# Side-chain replacements in a nanobody against a UPF0102 protein

The target is the UPF0102 protein SAMEA3545284_00886 from Bacillota. Its modelled binding site centres on strands bearing charged and hydrophobic side chains, flanked by helices and loops. All structures here are computed, so every effect on binding is a prediction rather than a measurement.

Target sequence: MNNIRFGRVGEDAAVMLLEAQGYEILDRNYKCSCGEIDIIAVKDAEISFVEVKTRKNSIYGRPCEAVDHRKQRHIRDAAICYLRDVCKRQCVFRRMHFDVIEIVMEHIIDSF

Starting nanobody: QVQLQESGGGLVQAGGSLRLSCAASEHTSSIRQVGWFRQAPGKEREFVAAIYRKSGFTYYADSVKGRFTISRDNAKRTQYLQMSSLKPEDTAVYYCAAGEGYHRLIGPSNADYWGQGTQVTVSS

In silico complex, binder last:
Amino acid sequence: MNNIRFGRVGEDAAVMLLEAQGYEILDRNYKCSCGEIDIIAVKDAEISFVEVKTRKNSIYGRPCEAVDHRKQRHIRDAAICYLRDVCKRQCVFRRMHFDVIEIVMEHIIDSF
Amino acid sequence: QVQLQESGGGLVQAGGSLRLSCAASEHTSSIRQVGWFRQAPGKEREFVAAIYRKSGFTYYADSVKGRFTISRDNAKRTQYLQMSSLKPEDTAVYYCAAGEGYHRLIGPSNADYWGQGTQVTVSS
Repeated sequence: MNNIRFGRVGEDAAVMLLEAQGYEILDRNYKCSCGEIDIIAVKDAEISFVEVKTRKNSIYGRPCEAVDHRKQRHIRDAAICYLRDVCKRQCVFRRMHFDVIEIVMEHIIDSF
Repeated sequence: QVQLQESGGGLVQAGGSLRLSCAASEHTSSIRQVGWFRQAPGKEREFVAAIYRKSGFTYYADSVKGRFTISRDNAKRTQYLQMSSLKPEDTAVYYCAAGEGYHRLIGPSNADYWGQGTQVTVSS
């Protein structure tokens, strides 16, 4: 089905982008009772909690939509769970980030 | 093919320390995490500790936090598990593991390579 496969392609692309930028991927699809995080990554002792949005581009020039407040809260709660349950006393991060990667993919048929 | 070989197991008194080593037969860039599992008689194999090869970020099972320290020497393709304040319940066969995936090494299914195991016995 298009949406599940399309989303997986986008998430894989986001991983490749992050690795090309020098990040190390710590986890994917982390889930806890209060939320979930698509990608957790680290670079230069800074941890990033990344939401991936994947879309077929249907409107040119449309700005990236913000993650809504409910989803932001669930992601922040899941990050707290991750830090408490995984990182407690064993790791020190200089900063943490909450990022969005928007992947826009369009197949242009008969383009010339 | 990567092969993992553990060493350093043995008999130790409660409260004592042991250092386990795990050497890999060859370098491969596809391994992202290395770590340790253990299995006590009659129990399921359980996660102990893991370390990411690039960042050196570590994580531990709750039962060993504060007592065990995992480290690695990428140049020697070797990882170490320093165990201190050992308890009789730490008695188990300890297995070195390595994973190529993007998920944490908290379950055996996330490990792609295994050592043959080394016995650790903690006497009271």

Numbering is sequential along each chain, not by an antibody scheme. Each round modifies the best design so far, called the reference, and is compared with it.

## Round 1: arginine 32 to leucine, tyrosine 52 to phenylalanine, tyrosine 59 to glutamate

Together these replacements are predicted to be very harmful. In the starting binder, Arg32 forms a salt bridge with target Glu19, Tyr52 hydrogen-bonds to the backbone of target Leu26, and Tyr59 rests against target Val86. The variant cannot be placed reliably, and no single change can be blamed.

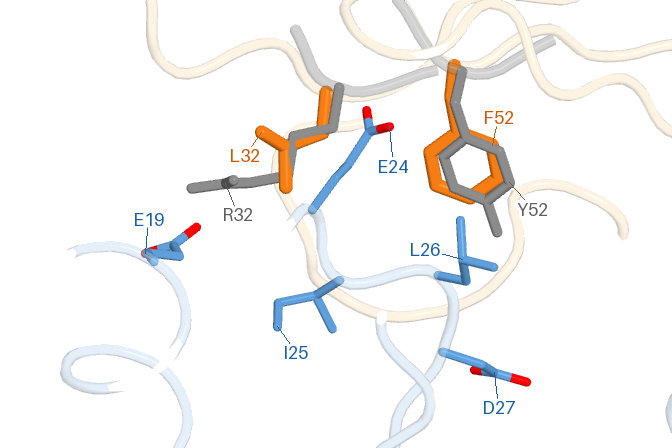
Tyrosine 52 to phenylalanine and arginine 32 to leucine near target Glu19 and Leu26, with old side chains gray, new ones orange and target residues blue. Here and below, any dashes link polar atoms that lie close in one sampled model; the text counts only contacts that most of the models share.

## Round 2: histidine 103 to asparagine

Asparagine is superior by the score and enters the reference. In CDR3, His103 lies against target Arg28 and hydrogen-bonds to its backbone. The smaller amide keeps that bond and adds one to target Asp27, which may explain the gain.

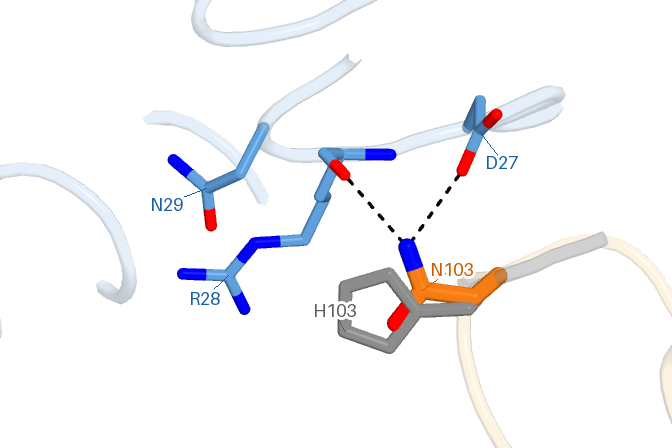
Histidine 103 to asparagine beside target Asp27 and Arg28.

## Round 3: tyrosine 52 to arginine

Arginine is far inferior by the score, so tyrosine stays. The CDR2 ring covers target Glu24 and Leu26, whereas the variant has no dependable binding pose. A long, charged side chain may fit this spot poorly.

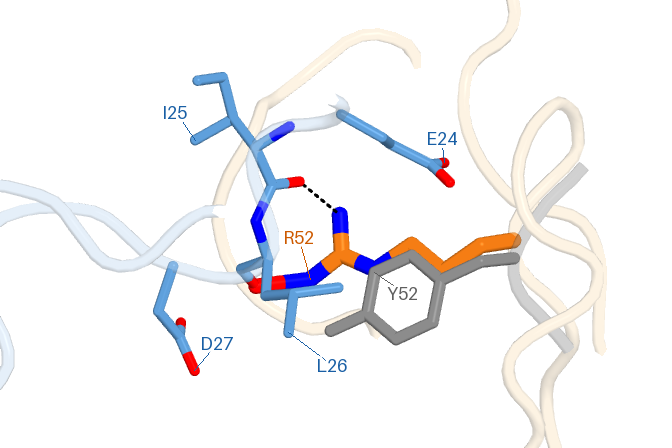
Tyrosine 52 to arginine near target Glu24 and Leu26.

## Round 4: phenylalanine 57 to isoleucine

This replacement is predicted to be helpful and is carried forward. In the reference, Phe57 touches target Val42 and Phe93; Ile57 reaches Leu26 as well. Its branched shape seems to suit this hydrophobic patch.

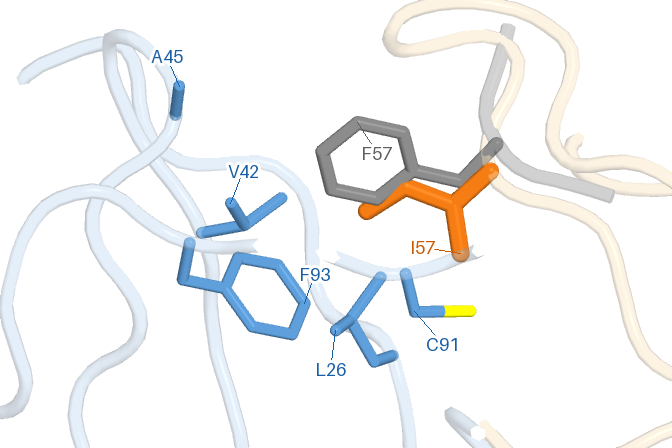
Phenylalanine 57 to isoleucine among target Leu26, Val42 and Phe93.

## Round 5: tyrosine 52 to arginine, isoleucine 57 to leucine, tyrosine 102 to aspartate

The combination is far inferior by the score and yields no trustworthy complex. Binder Tyr102 ordinarily lies across target Val15, Glu19, Ile25 and Arg28. Aspartate could repel Glu19, but Arg52 is already damaging alone, leaving the other effects unresolved.

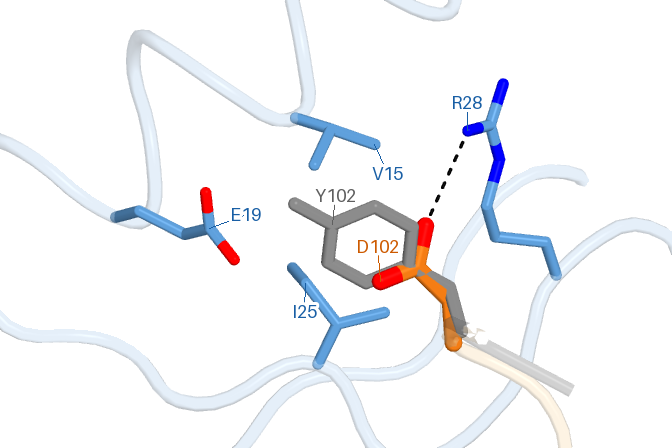
Tyrosine 102 to aspartate near target Val15, Glu19, Ile25 and Arg28.

## Round 6: arginine 53 to glutamate, lysine 54 to isoleucine, serine 55 to methionine

These replacements are predicted to be very harmful. In the reference, Arg53 only grazes target Glu24, while Lys54 and Ser55 hydrogen-bond to it. No reliable pose emerges, but losing two positive charges and a hydroxyl near this acid is a plausible cause.

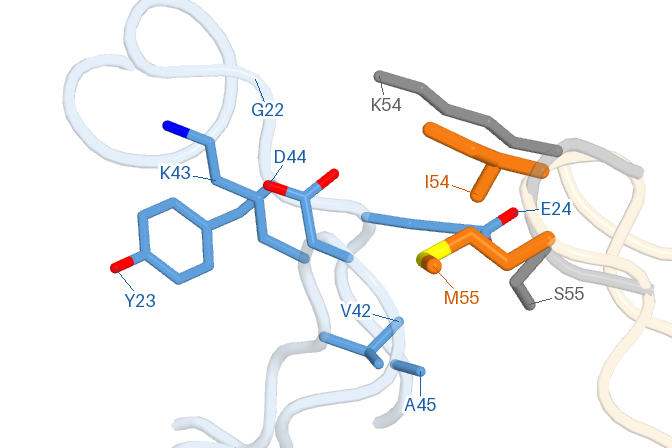
Lysine 54 to isoleucine and serine 55 to methionine, overlaid on the earlier pose near target Gly22 and Glu24.

## Round 7: asparagine 103 to glutamate

By the score, glutamate is inferior. It loses the hydrogen bonds to target Asp27 and Arg28 and scarcely reaches either residue, perhaps because Asp27 repels its negative charge.

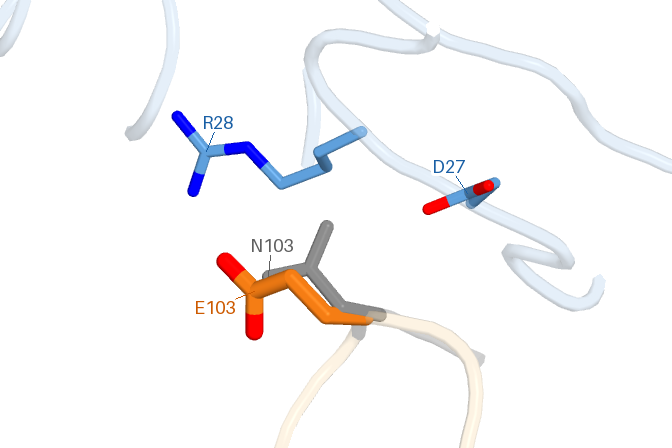
Asparagine 103 to glutamate beside target Asp27 and Arg28.

## Round 8: tyrosine 52 to histidine, lysine 54 to arginine, threonine 58 to serine

This variant is superior by the score and becomes the reference. His52 still covers target Glu24 and Leu26 but lacks tyrosine's bond to the Leu26 backbone. Arg54 bonds to the target backbone at Tyr23 instead of Gly22, and Ser58 remains peripheral. Elsewhere, binder Arg104 gains a backbone hydrogen bond to target Asp27. The gain cannot be assigned to one replacement.

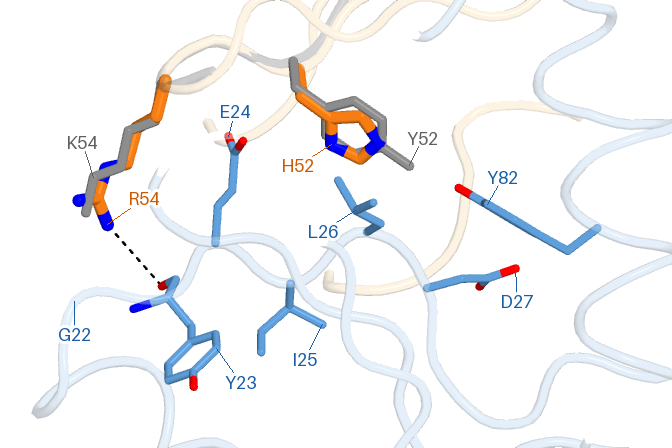
Lysine 54 to arginine and tyrosine 52 to histidine near target Tyr23, Glu24 and Leu26.

## Round 9: asparagine 103 to histidine

Restoring histidine is predicted to be harmless, but the reference keeps asparagine. His103 leans on target Arg28 without either of asparagine's hydrogen bonds. A backbone bond gained between binder Tyr102 and target Arg28 may compensate, so asparagine's earlier advantage appears to depend on context.

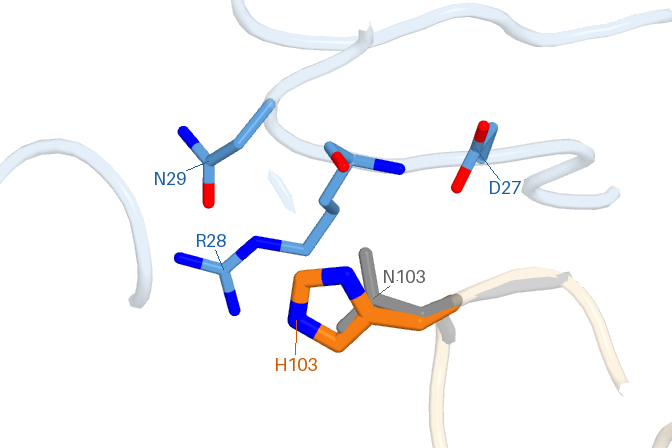
Asparagine 103 to histidine beside target Asp27 and Arg28.

## Round 10: arginine 104 to tyrosine

Tyrosine here is far inferior by the score. It keeps the backbone bond to target Asp27 and contact with Val86, and trades Tyr30 for Tyr82. A neutral ring cannot preserve the salt bridge to Asp27, a loss that probably outweighs the hydrogen bonds gained elsewhere.

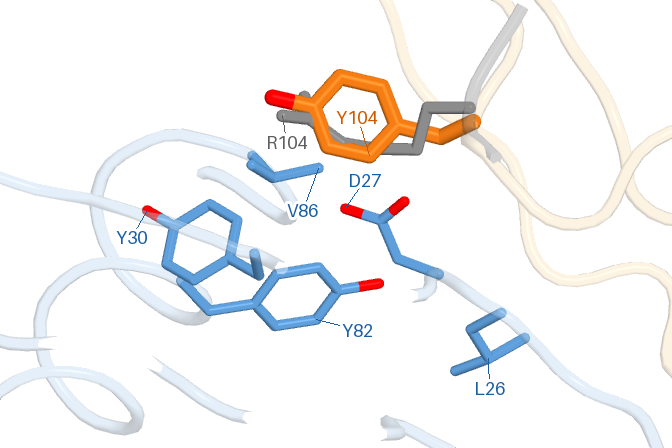
Arginine 104 to tyrosine among target Asp27, Tyr30, Tyr82 and Val86.

## Round 11: histidine 52 to threonine

Threonine is predicted to be harmful. It touches target Leu26 and hydrogen-bonds to Glu24, but the ring's packing against Glu24 disappears, and binder Ile57 loses target Val42. New hydrogen bonds, here and nearby, apparently do not make up for the looser fit.

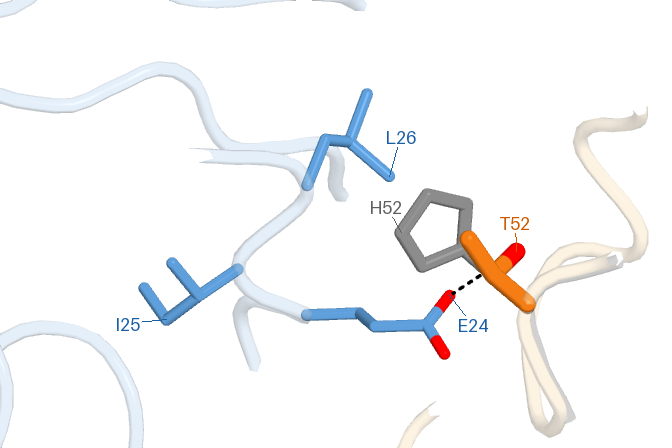
Histidine 52 to threonine near target Glu24 and Leu26.

## Round 12: asparagine 103 to aspartate

Aspartate is inferior by the score. Although shaped like asparagine, its side chain cannot donate hydrogen bonds to target Asp27 or the Arg28 backbone, and it sets a negative charge beside Asp27. As with glutamate, repulsion is a likely cause.

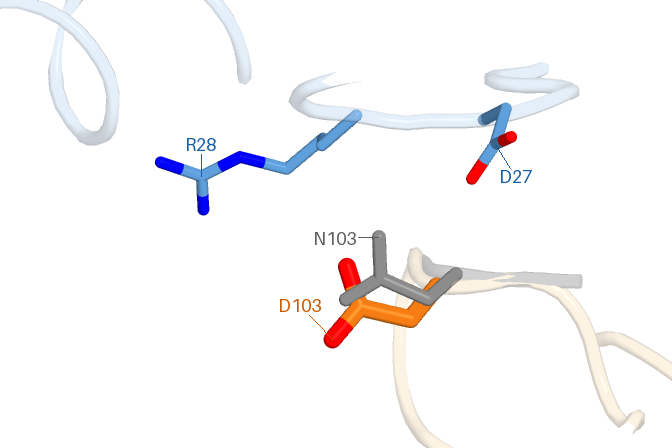
Asparagine 103 to aspartate beside target Asp27 and Arg28.

## Round 13: arginine 54 to lysine

The reversal is about level by the score, and arginine stays. Lysine moves a hydrogen bond from the backbone of target Tyr23 back to Gly22 while preserving the Glu24 contacts. Either basic residue seems adequate.

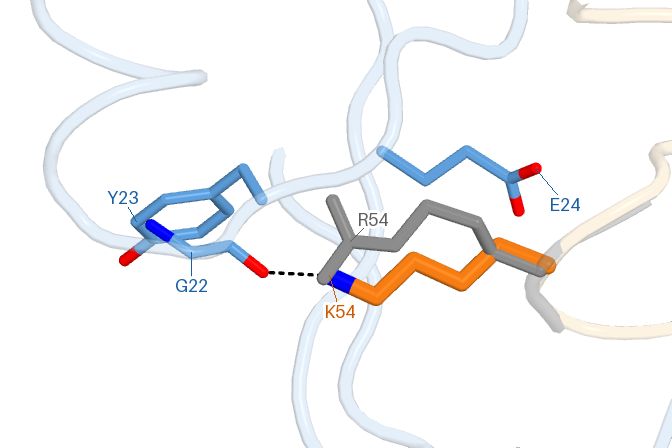
Arginine 54 to lysine near target Gly22, Tyr23 and Glu24.

## Round 14: isoleucine 57 to valine, tyrosine 102 to phenylalanine, asparagine 103 to glutamate

This set is predicted to be harmful. The shorter Val57 misses target Val42, Phe102 keeps the ring contacts but lacks the hydroxyl that bonds to target Glu19, and Glu103 loses asparagine's bonds. Since glutamate alone is unfavorable, the cost of the other two is uncertain.

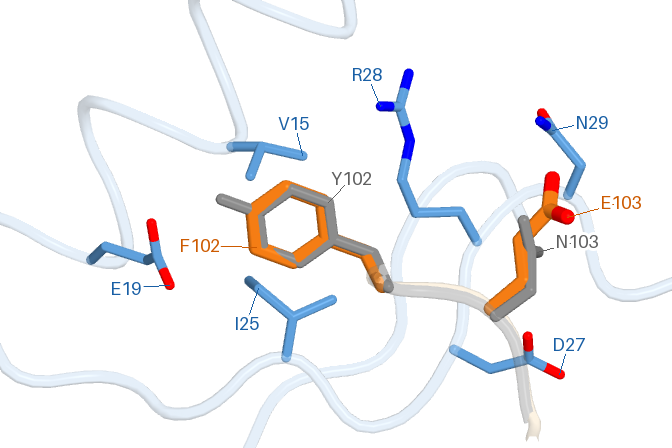
Tyrosine 102 to phenylalanine and asparagine 103 to glutamate near target Glu19, Asp27 and Arg28.

## Round 15: serine 58 to arginine

Arginine is predicted to be harmless here, though it is not adopted. Both side chains merely brush target Val86 and Cys91, which probably explains the tolerance for extra size and charge.

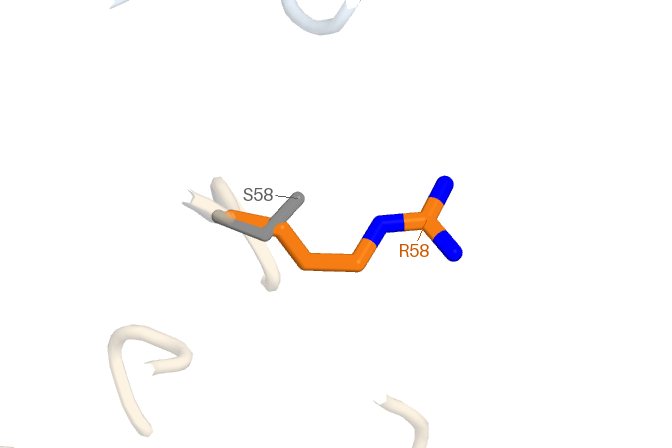
Serine 58 to arginine, with no target residue close enough to be drawn.

## Round 16: histidine 52 to arginine

By the score, this variant is far inferior. Arg52 retains contact with target Glu24 and Leu26 and adds bonds to the backbone of Ile25 and Leu26. However, binder Arg54 loses its backbone bond to target Glu24, and binder Tyr59 and Lys65 lose target Val86 and Lys88, respectively. Accommodating arginine appears to disturb the wider interface.

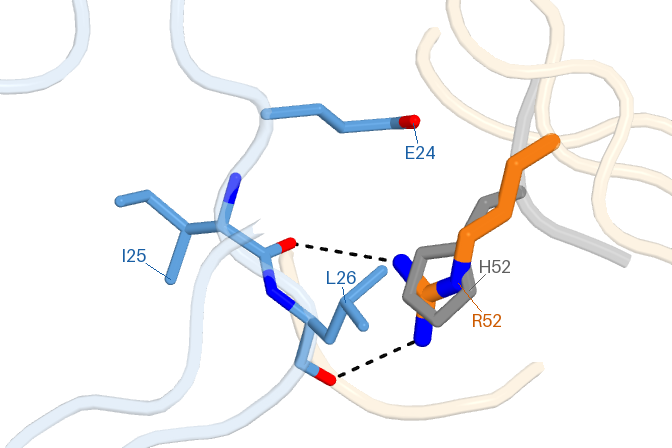
Histidine 52 to arginine near target Glu24, Ile25 and Leu26.

## Round 17: histidine 52 to phenylalanine

Phenylalanine is predicted to be harmful. It covers target Glu24 and Leu26 as histidine does, so local contacts do not explain the result. The lost backbone bond between binder Arg104 and target Asp27 may contribute.

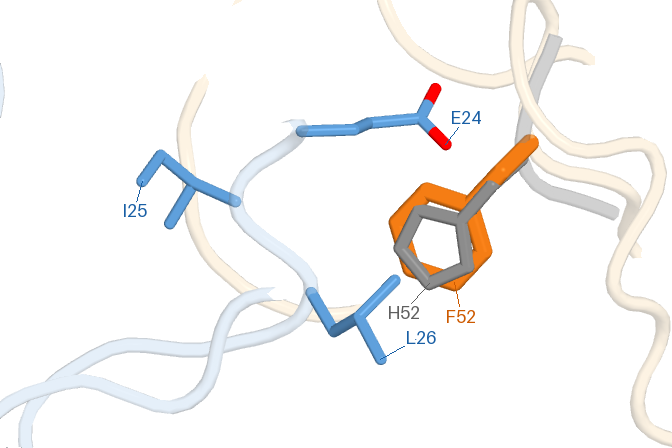
Histidine 52 to phenylalanine near target Glu24 and Leu26.

## Round 18: isoleucine 57 to phenylalanine, asparagine 103 to leucine, arginine 104 to proline

The combination is far inferior by the score and has no credible pose. Leucine lacks the amide that bonds to target Asp27, and proline has neither arginine's charge nor a backbone hydrogen to donate. Their effects cannot be separated from the return of Phe57.

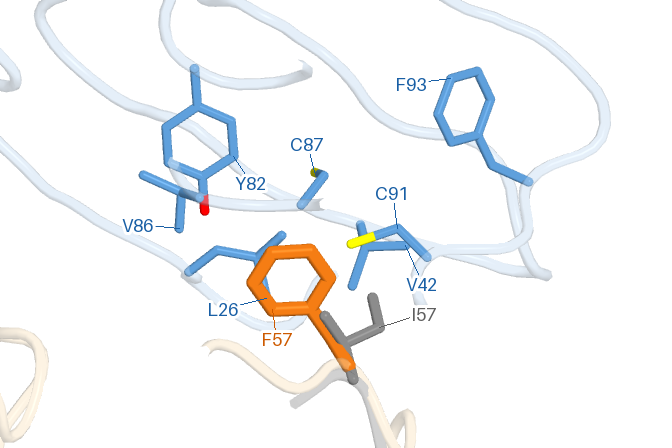
Isoleucine 57 to phenylalanine among target Leu26, Val42 and Phe93.

## The resulting design and the target's preferences

The best design is the reference from round 8, far superior to the start by the score. It carries tyrosine 52 to histidine, lysine 54 to arginine, phenylalanine 57 to isoleucine, threonine 58 to serine and histidine 103 to asparagine.

Final sequence: QVQLQESGGGLVQAGGSLRLSCAASEHTSSIRQVGWFRQAPGKEREFVAAIHRRSGISYYADSVKGRFTISRDNAKRTQYLQMSSLKPEDTAVYYCAAGEGYNRLIGPSNADYWGQGTQVTVSS

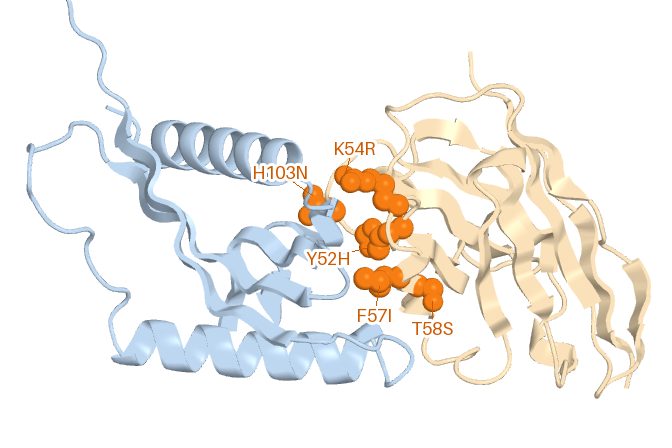
The final complex, with the target pale blue, the binder pale orange and side chains that differ from the start as orange spheres.

In CDR2, the predictions favor a compact polar ring, histidine, at 52 over target Glu24 and Leu26, and isoleucine at 57 against target Leu26, Val42 and Phe93. Arginine or lysine at 54 joins Ser55 in holding target Glu24, while position 58 appears permissive.

In CDR3, they favor Arg104 paired with target Asp27, beside a hydrogen-bond donor, asparagine or histidine, at 103. Binder Tyr102 and Arg32 engage target Glu19, and framework Asp62 pairs with target Lys88, although none of these is tested alone.

The predictions disfavor acids at 103, tyrosine at 104, and threonine, phenylalanine or especially arginine at 52. An added hydrogen bond is not expected to help when it costs established contacts elsewhere.